# Variants of an antibody Fv against the PLK-2 polo box domain

The target was the polo box domain of the serine/threonine-protein kinase PLK-2 from Caenorhabditis elegans. The site comprised a helix near the domain's C terminus, a strand near its N terminus and the loop residues following each.

Target sequence: TLRVWFRTKSAIVLHLSNGTVQINFFNDHIKMVLCPLMQAVTFIDENKRMFTYKFSHLAENGCPEKFLHRIQYAKCMIQRLVE

Starting Fv: VH: QLQLQESGPGLVKPSETLTLTCTVSGGSIDNSISLWVWIRQPPGKGLEWIGHILPYDIPDYNPSLKSRVTVSVDTSKNQFSLKLNSVAATDTALYYCARGRMRLRDASLDIWGQGTLVTVSS VL: QSALTQPASVSGSPGQSITISCTGTSSDVERLDYVSWYQQHPGKAPELMIYKVSKRPSGVSDRFSGSKSGNTASLTISGLQAEDEADYYCSSGLLDRPIVFGGGTKLTVL

None of these antibodies was made or assayed, and all structures and effects on binding are computed predictions. Antibody residues carry the prefix H: (heavy chain) or L: (light chain), and target residues have no prefix. Numbering is sequential along each chain.

## H:Ser32Gly

The first edit removed the side chain of H:Ser32 in CDR-H1, whose contacts were unknown because the starting Fv could not be placed reliably on the target. The mutant ranked far better and became the working design. The glycine backbone formed a hydrogen bond to Gln79, suggesting that a smaller, more flexible residue let the loop settle against the helix.

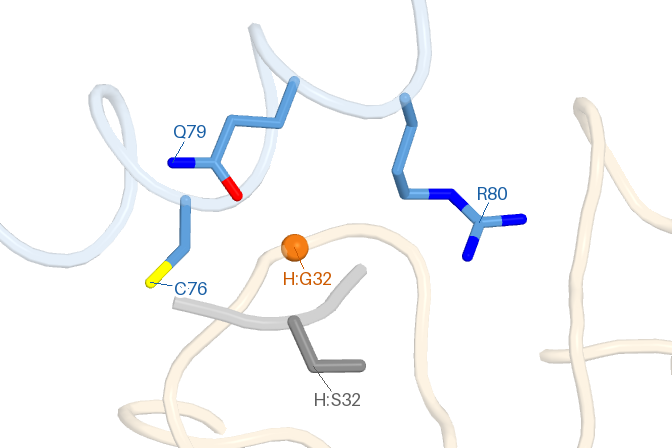
H:Ser32Gly near Cys76, Gln79 and Arg80, with the earlier binder overlaid on the new pose, the old residue in gray, the new in orange and the target residues in blue. Dashes in these pictures mark polar contacts in a single prediction; the discussion ignores those that don't recur across predictions.

## L:Asp96Gln

In CDR-L3, L:Asp96 lay against Arg7 and formed a salt bridge with it. Replacing it with glutamine was predicted to destabilize the complex, and the aspartate was retained. Glutamine touched Arg7 and Thr8 and hydrogen-bonded to the Arg7 backbone, while several heavy-chain contacts shifted. These neutral interactions apparently did not make up for the lost charge pair.

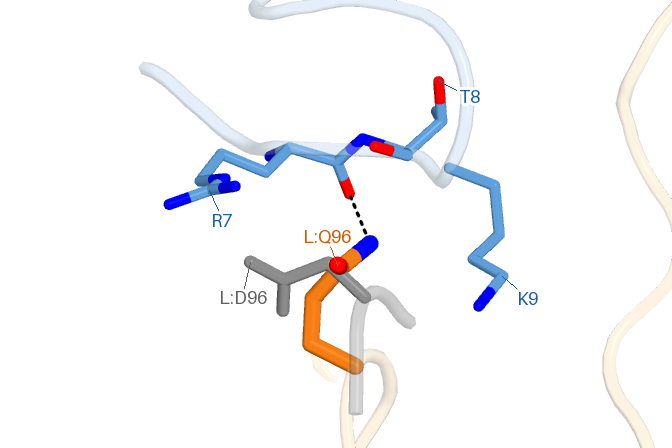
L:Asp96Gln with target residues Arg7, Thr8 and Lys9.

## L:Asp96Lys

The same aspartate, the partner of Arg7, was next changed to lysine. This mutant ranked worse and was set aside. Its placement was too uncertain for contacts to be assigned. Repulsion from Arg7 was plausible, and both edits at this position were consistent with a preference for negative charge.

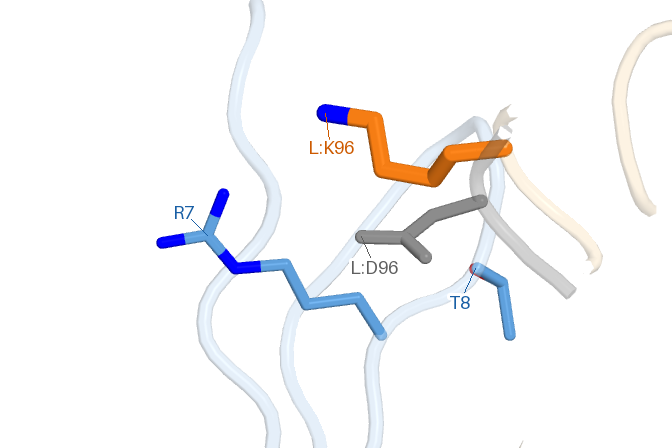
L:Asp96Lys beside Arg7 and Thr8.

## H:Arg103Gln

Glutamine replaced H:Arg103 of CDR-H3, which rested on Glu83 in a salt bridge. The ranking was essentially unchanged, and the edit was not kept. Glutamine only grazed Glu83, but H:Arg101 formed a salt bridge there instead, which may have offset the loss.

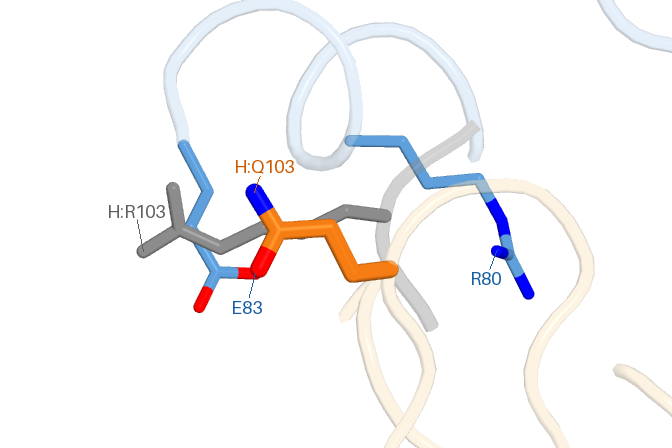
H:Arg103Gln with Arg80 and Glu83.

## H:Asn31His

H:Asn31 in CDR-H1, in marginal contact with Gln79, was changed to histidine. The mutant ranked worse than the working design and was dropped. Histidine made equally little contact. Elsewhere, H:Asp57 lost its packing against Lys9 and L:Arg97 approached the similarly charged Arg7, but the local contacts did not explain the result.

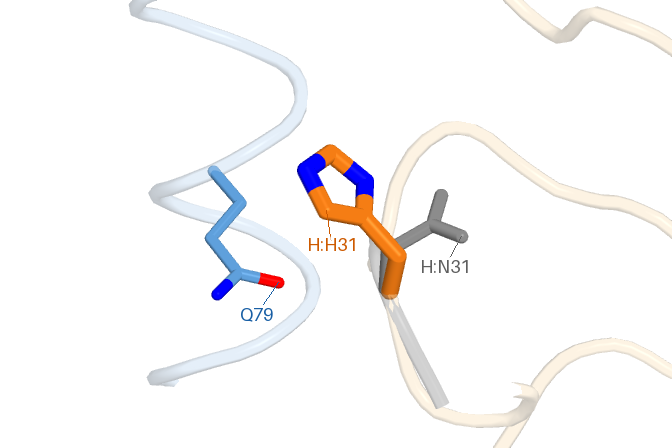
H:Asn31His next to Gln79.

## H:Ile33Arg

Arginine was substituted for H:Ile33, a CDR-H1 residue that leaned on Arg80. The edit was predicted to stabilize the complex and was carried forward. The arginine lay along Gln79 and hydrogen-bonded to the backbone of Val82, while the backbones of H:Gly32 and H:Ile58 gained bonds to Arg80 and Ser10, respectively. A long polar side chain probably suited the end of the helix, where backbone groups often lack partners.

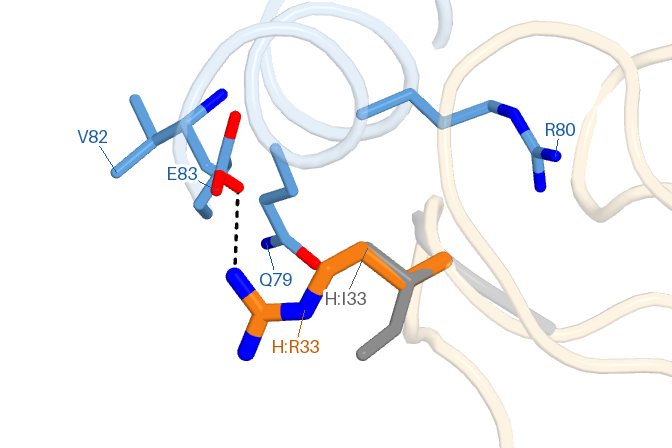
H:Ile33Arg among Gln79, Arg80, Val82 and Glu83.

## H:Asp106Ser

H:Asp106 of CDR-H3, which only brushed Arg80, was changed to serine. The mutant ranked about level with the working design, which stayed as it was. Serine made no persistent contact with the target, and a few interactions elsewhere lapsed, including the salt bridge from H:Arg103 to Glu83. The aspartate side chain seemed to contribute little.

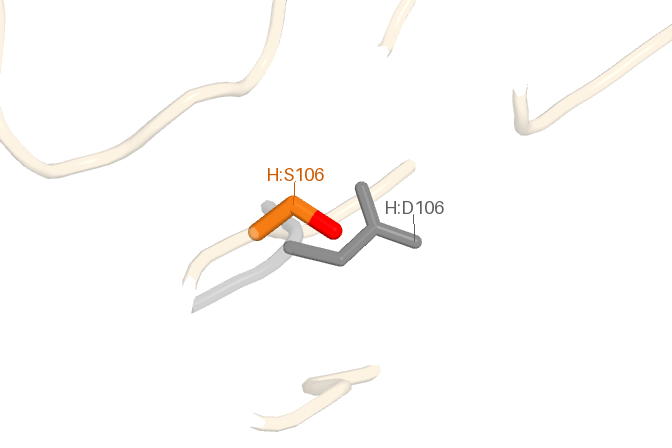
H:Asp106Ser, with no target residue near enough to be drawn.

## H:Gly32Ser

This edit restored serine in place of H:Gly32, whose backbone was hydrogen-bonded to Gln79 and Arg80. It was predicted to destabilize the complex greatly, so glycine remained. Serine contacted Cys76 and Gln79 and formed a hydrogen bond to the latter. However, H:Pro55 and H:Tyr56 both lost contact with Cys76, and H:Arg33 lost its bond to Val82. Even a small side chain here apparently crowded the helix and displaced other residues, in agreement with the first mutant.

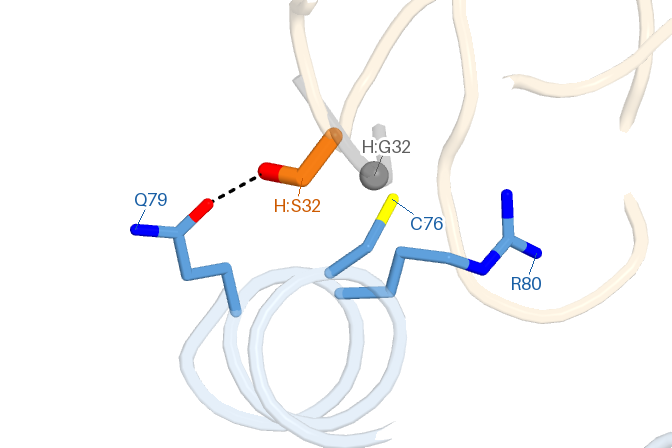
H:Gly32Ser with Cys76, Gln79 and Arg80.

## H:Tyr56Asn

In CDR-H2, H:Tyr56 lay against His69, Gln72, Tyr73 and Cys76, with a hydrogen bond from its backbone to His69. With asparagine in its place, the mutant ranked far worse and was discarded. No reliable binding geometry emerged. A short amide presumably could not cover the stretch of helix spanned by the aromatic ring.

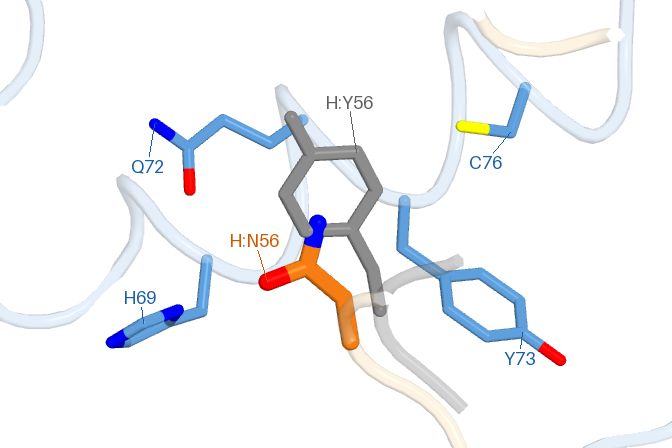
H:Tyr56Asn alongside His69, Gln72, Tyr73 and Cys76.

## H:Asp57Leu

Leucine replaced the neighboring H:Asp57, which hydrogen-bonded to Thr8, Ser10 and the backbone of Lys9 and Ser10, and also lay against Lys9 and Tyr73. A large destabilization was predicted, and the edit was rejected. The mutant could not be positioned with confidence. Leucine is branched like aspartate, but its side chain accepts no hydrogen bonds, so loss of this polar network was the likely cause.

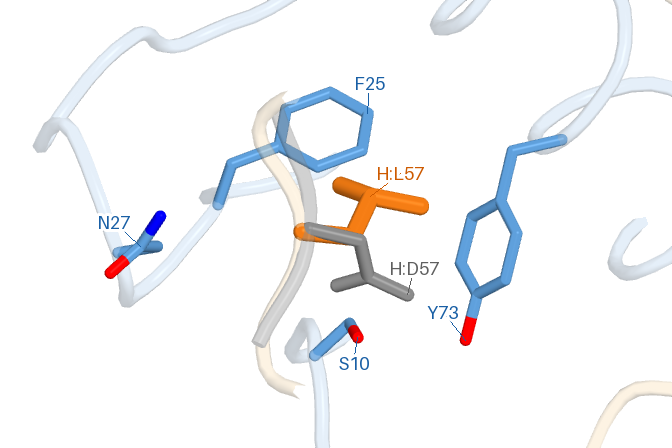
H:Asp57Leu with Ser10, Phe25, Asn27 and Tyr73, the earlier binder overlaid on the new pose.

## H:Tyr56Leu

H:Tyr56, which spanned His69, Gln72, Tyr73 and Cys76, was this time changed to leucine. The mutant ranked far worse, and tyrosine was retained. Leucine still touched the first three residues, but neither it nor H:Pro55 reached Cys76. Taken with the asparagine mutant, this suggested that the position needed the size and flat face of a ring, and that hydrophobicity alone was insufficient.

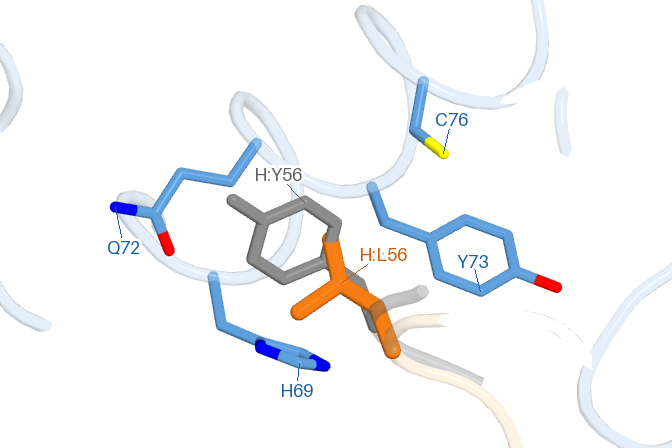
H:Tyr56Leu with His69, Gln72, Tyr73 and Cys76.

## H:Arg33Val

Valine took the place of H:Arg33, which contacted Gln79 and bonded to the Val82 backbone. The edit was predicted to destabilize the complex and was not adopted. Valine touched Gln79, Arg80 and Glu83, and its backbone bonded to Arg80, but its side chain could offer no hydrogen bond. That deficit, shared with the original isoleucine, may have explained the result, along with the loss of CDR-H2 contacts from H:Leu54 to Met77 and H:Pro55 to Cys76.

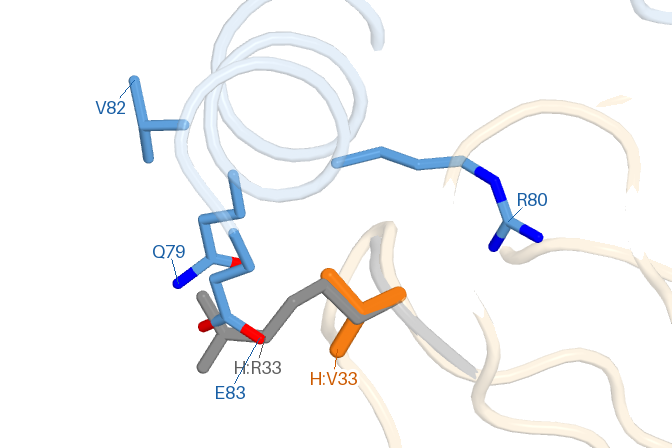
H:Arg33Val near Gln79, Arg80, Val82 and Glu83.

## H:Arg33Gln

The same arginine, with its contacts to Gln79 and Val82, was then changed to glutamine. The two designs ranked about the same, and arginine stayed. Glutamine hydrogen-bonded to the backbone of Gln79. Across the four residues examined here, a side chain able to bond to the target backbone appeared to matter more than positive charge.

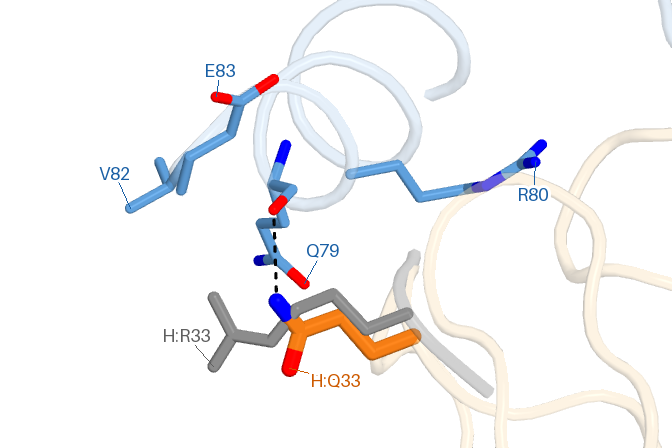
H:Arg33Gln with Gln79, Arg80, Val82 and Glu83.

## H:Asp30Asn

H:Asp30 in CDR-H1, which made glancing contact with Cys76 and Gln79, was converted to its neutral amide. The mutant ranked better and became the working design. Asparagine remained just as peripheral, while the bond from H:Gly32 to Arg80 and the salt bridge from H:Arg103 to Glu83 disappeared. The contacts did not account for the gain, although removing a charge at the rim may have lowered the cost of shedding water.

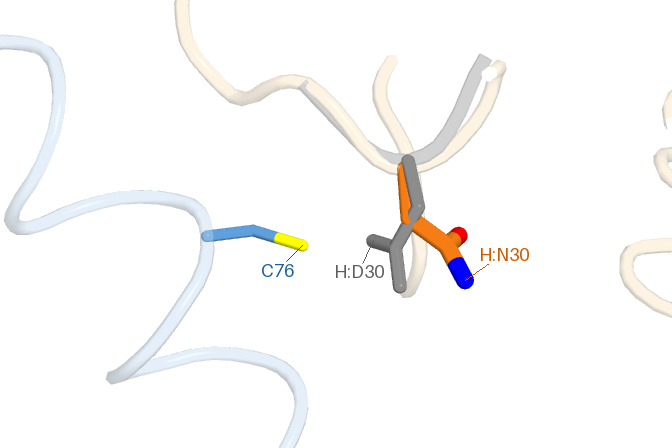
H:Asp30Asn beside Cys76.

## H:Met102Gly

Glycine replaced H:Met102 of CDR-H3, which scarcely reached Arg80. The edit was predicted to stabilize the complex and was kept. The glycine backbone bonded to Arg80, while H:Arg103 exchanged its own backbone bond to Arg80 for a hydrogen bond to the Leu81 backbone. H:Leu104 gained a backbone-to-backbone bond with Arg80 and contact with Leu81. Removing a bulky, little-used side chain probably allowed the loop to fit the end of the helix more closely.

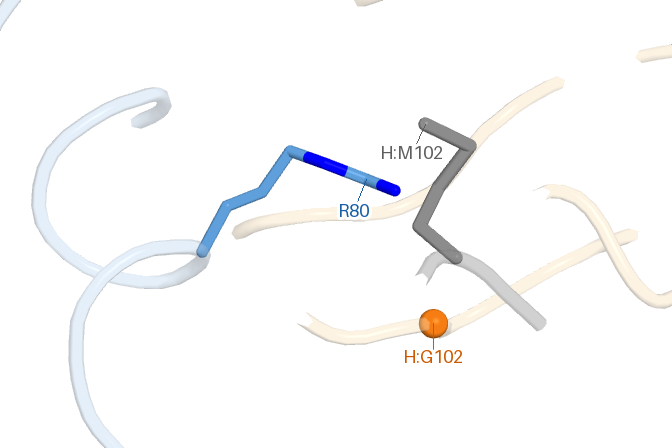
H:Met102Gly with target residue Arg80.

## The resulting design and the preferences of the site

The best design carried H:Asp30Asn/H:Ser32Gly/H:Ile33Arg/H:Met102Gly and an unchanged light chain. It ranked far better than the starting Fv, and its interface was predicted with confidence.

Final Fv: VH: QLQLQESGPGLVKPSETLTLTCTVSGGSINNGRSLWVWIRQPPGKGLEWIGHILPYDIPDYNPSLKSRVTVSVDTSKNQFSLKLNSVAATDTALYYCARGRGRLRDASLDIWGQGTLVTVSS VL: QSALTQPASVSGSPGQSITISCTGTSSDVERLDYVSWYQQHPGKAPELMIYKVSKRPSGVSDRFSGSKSGNTASLTISGLQAEDEADYYCSSGLLDRPIVFGGGTKLTVL

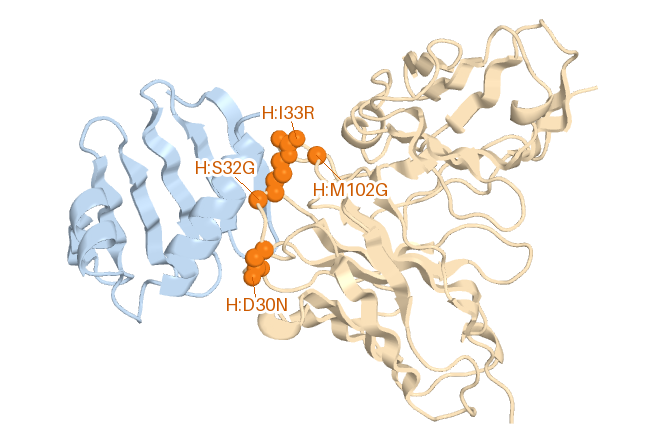
The whole final complex, with the target in pale blue, the binder in pale orange and the side chains that differ from the start as orange spheres.

In the modelled complex, CDR-H2 bridged the two parts of the site. The predictions strongly favored a large aromatic residue at H:56, against the helix from His69 to Cys76, and a compact hydrogen-bond acceptor, aspartate, at H:57, facing Thr8 to Ser10. They also favored an acid at L:96 beside Arg7, although the final model showed only packing there. Other contacts were never varied, including H:Leu54 with Thr8 and Met77, the salt bridge from H:Asp60 to Lys9, H:Leu104 with Val4, Phe6 and Leu81, and L:Leu95 with Phe6 and Arg80.

Around the end of the helix, the predictions favored glycine at H:32 and H:102, a long hydrogen-bond donor at H:33 and asparagine over aspartate at H:30. The charges at H:103 and H:106 appeared dispensable. The predictions argued against serine at H:32, histidine at H:31, branched hydrophobic residues at H:33, smaller side chains at H:56 and loss of the carboxylate at H:57 or L:96.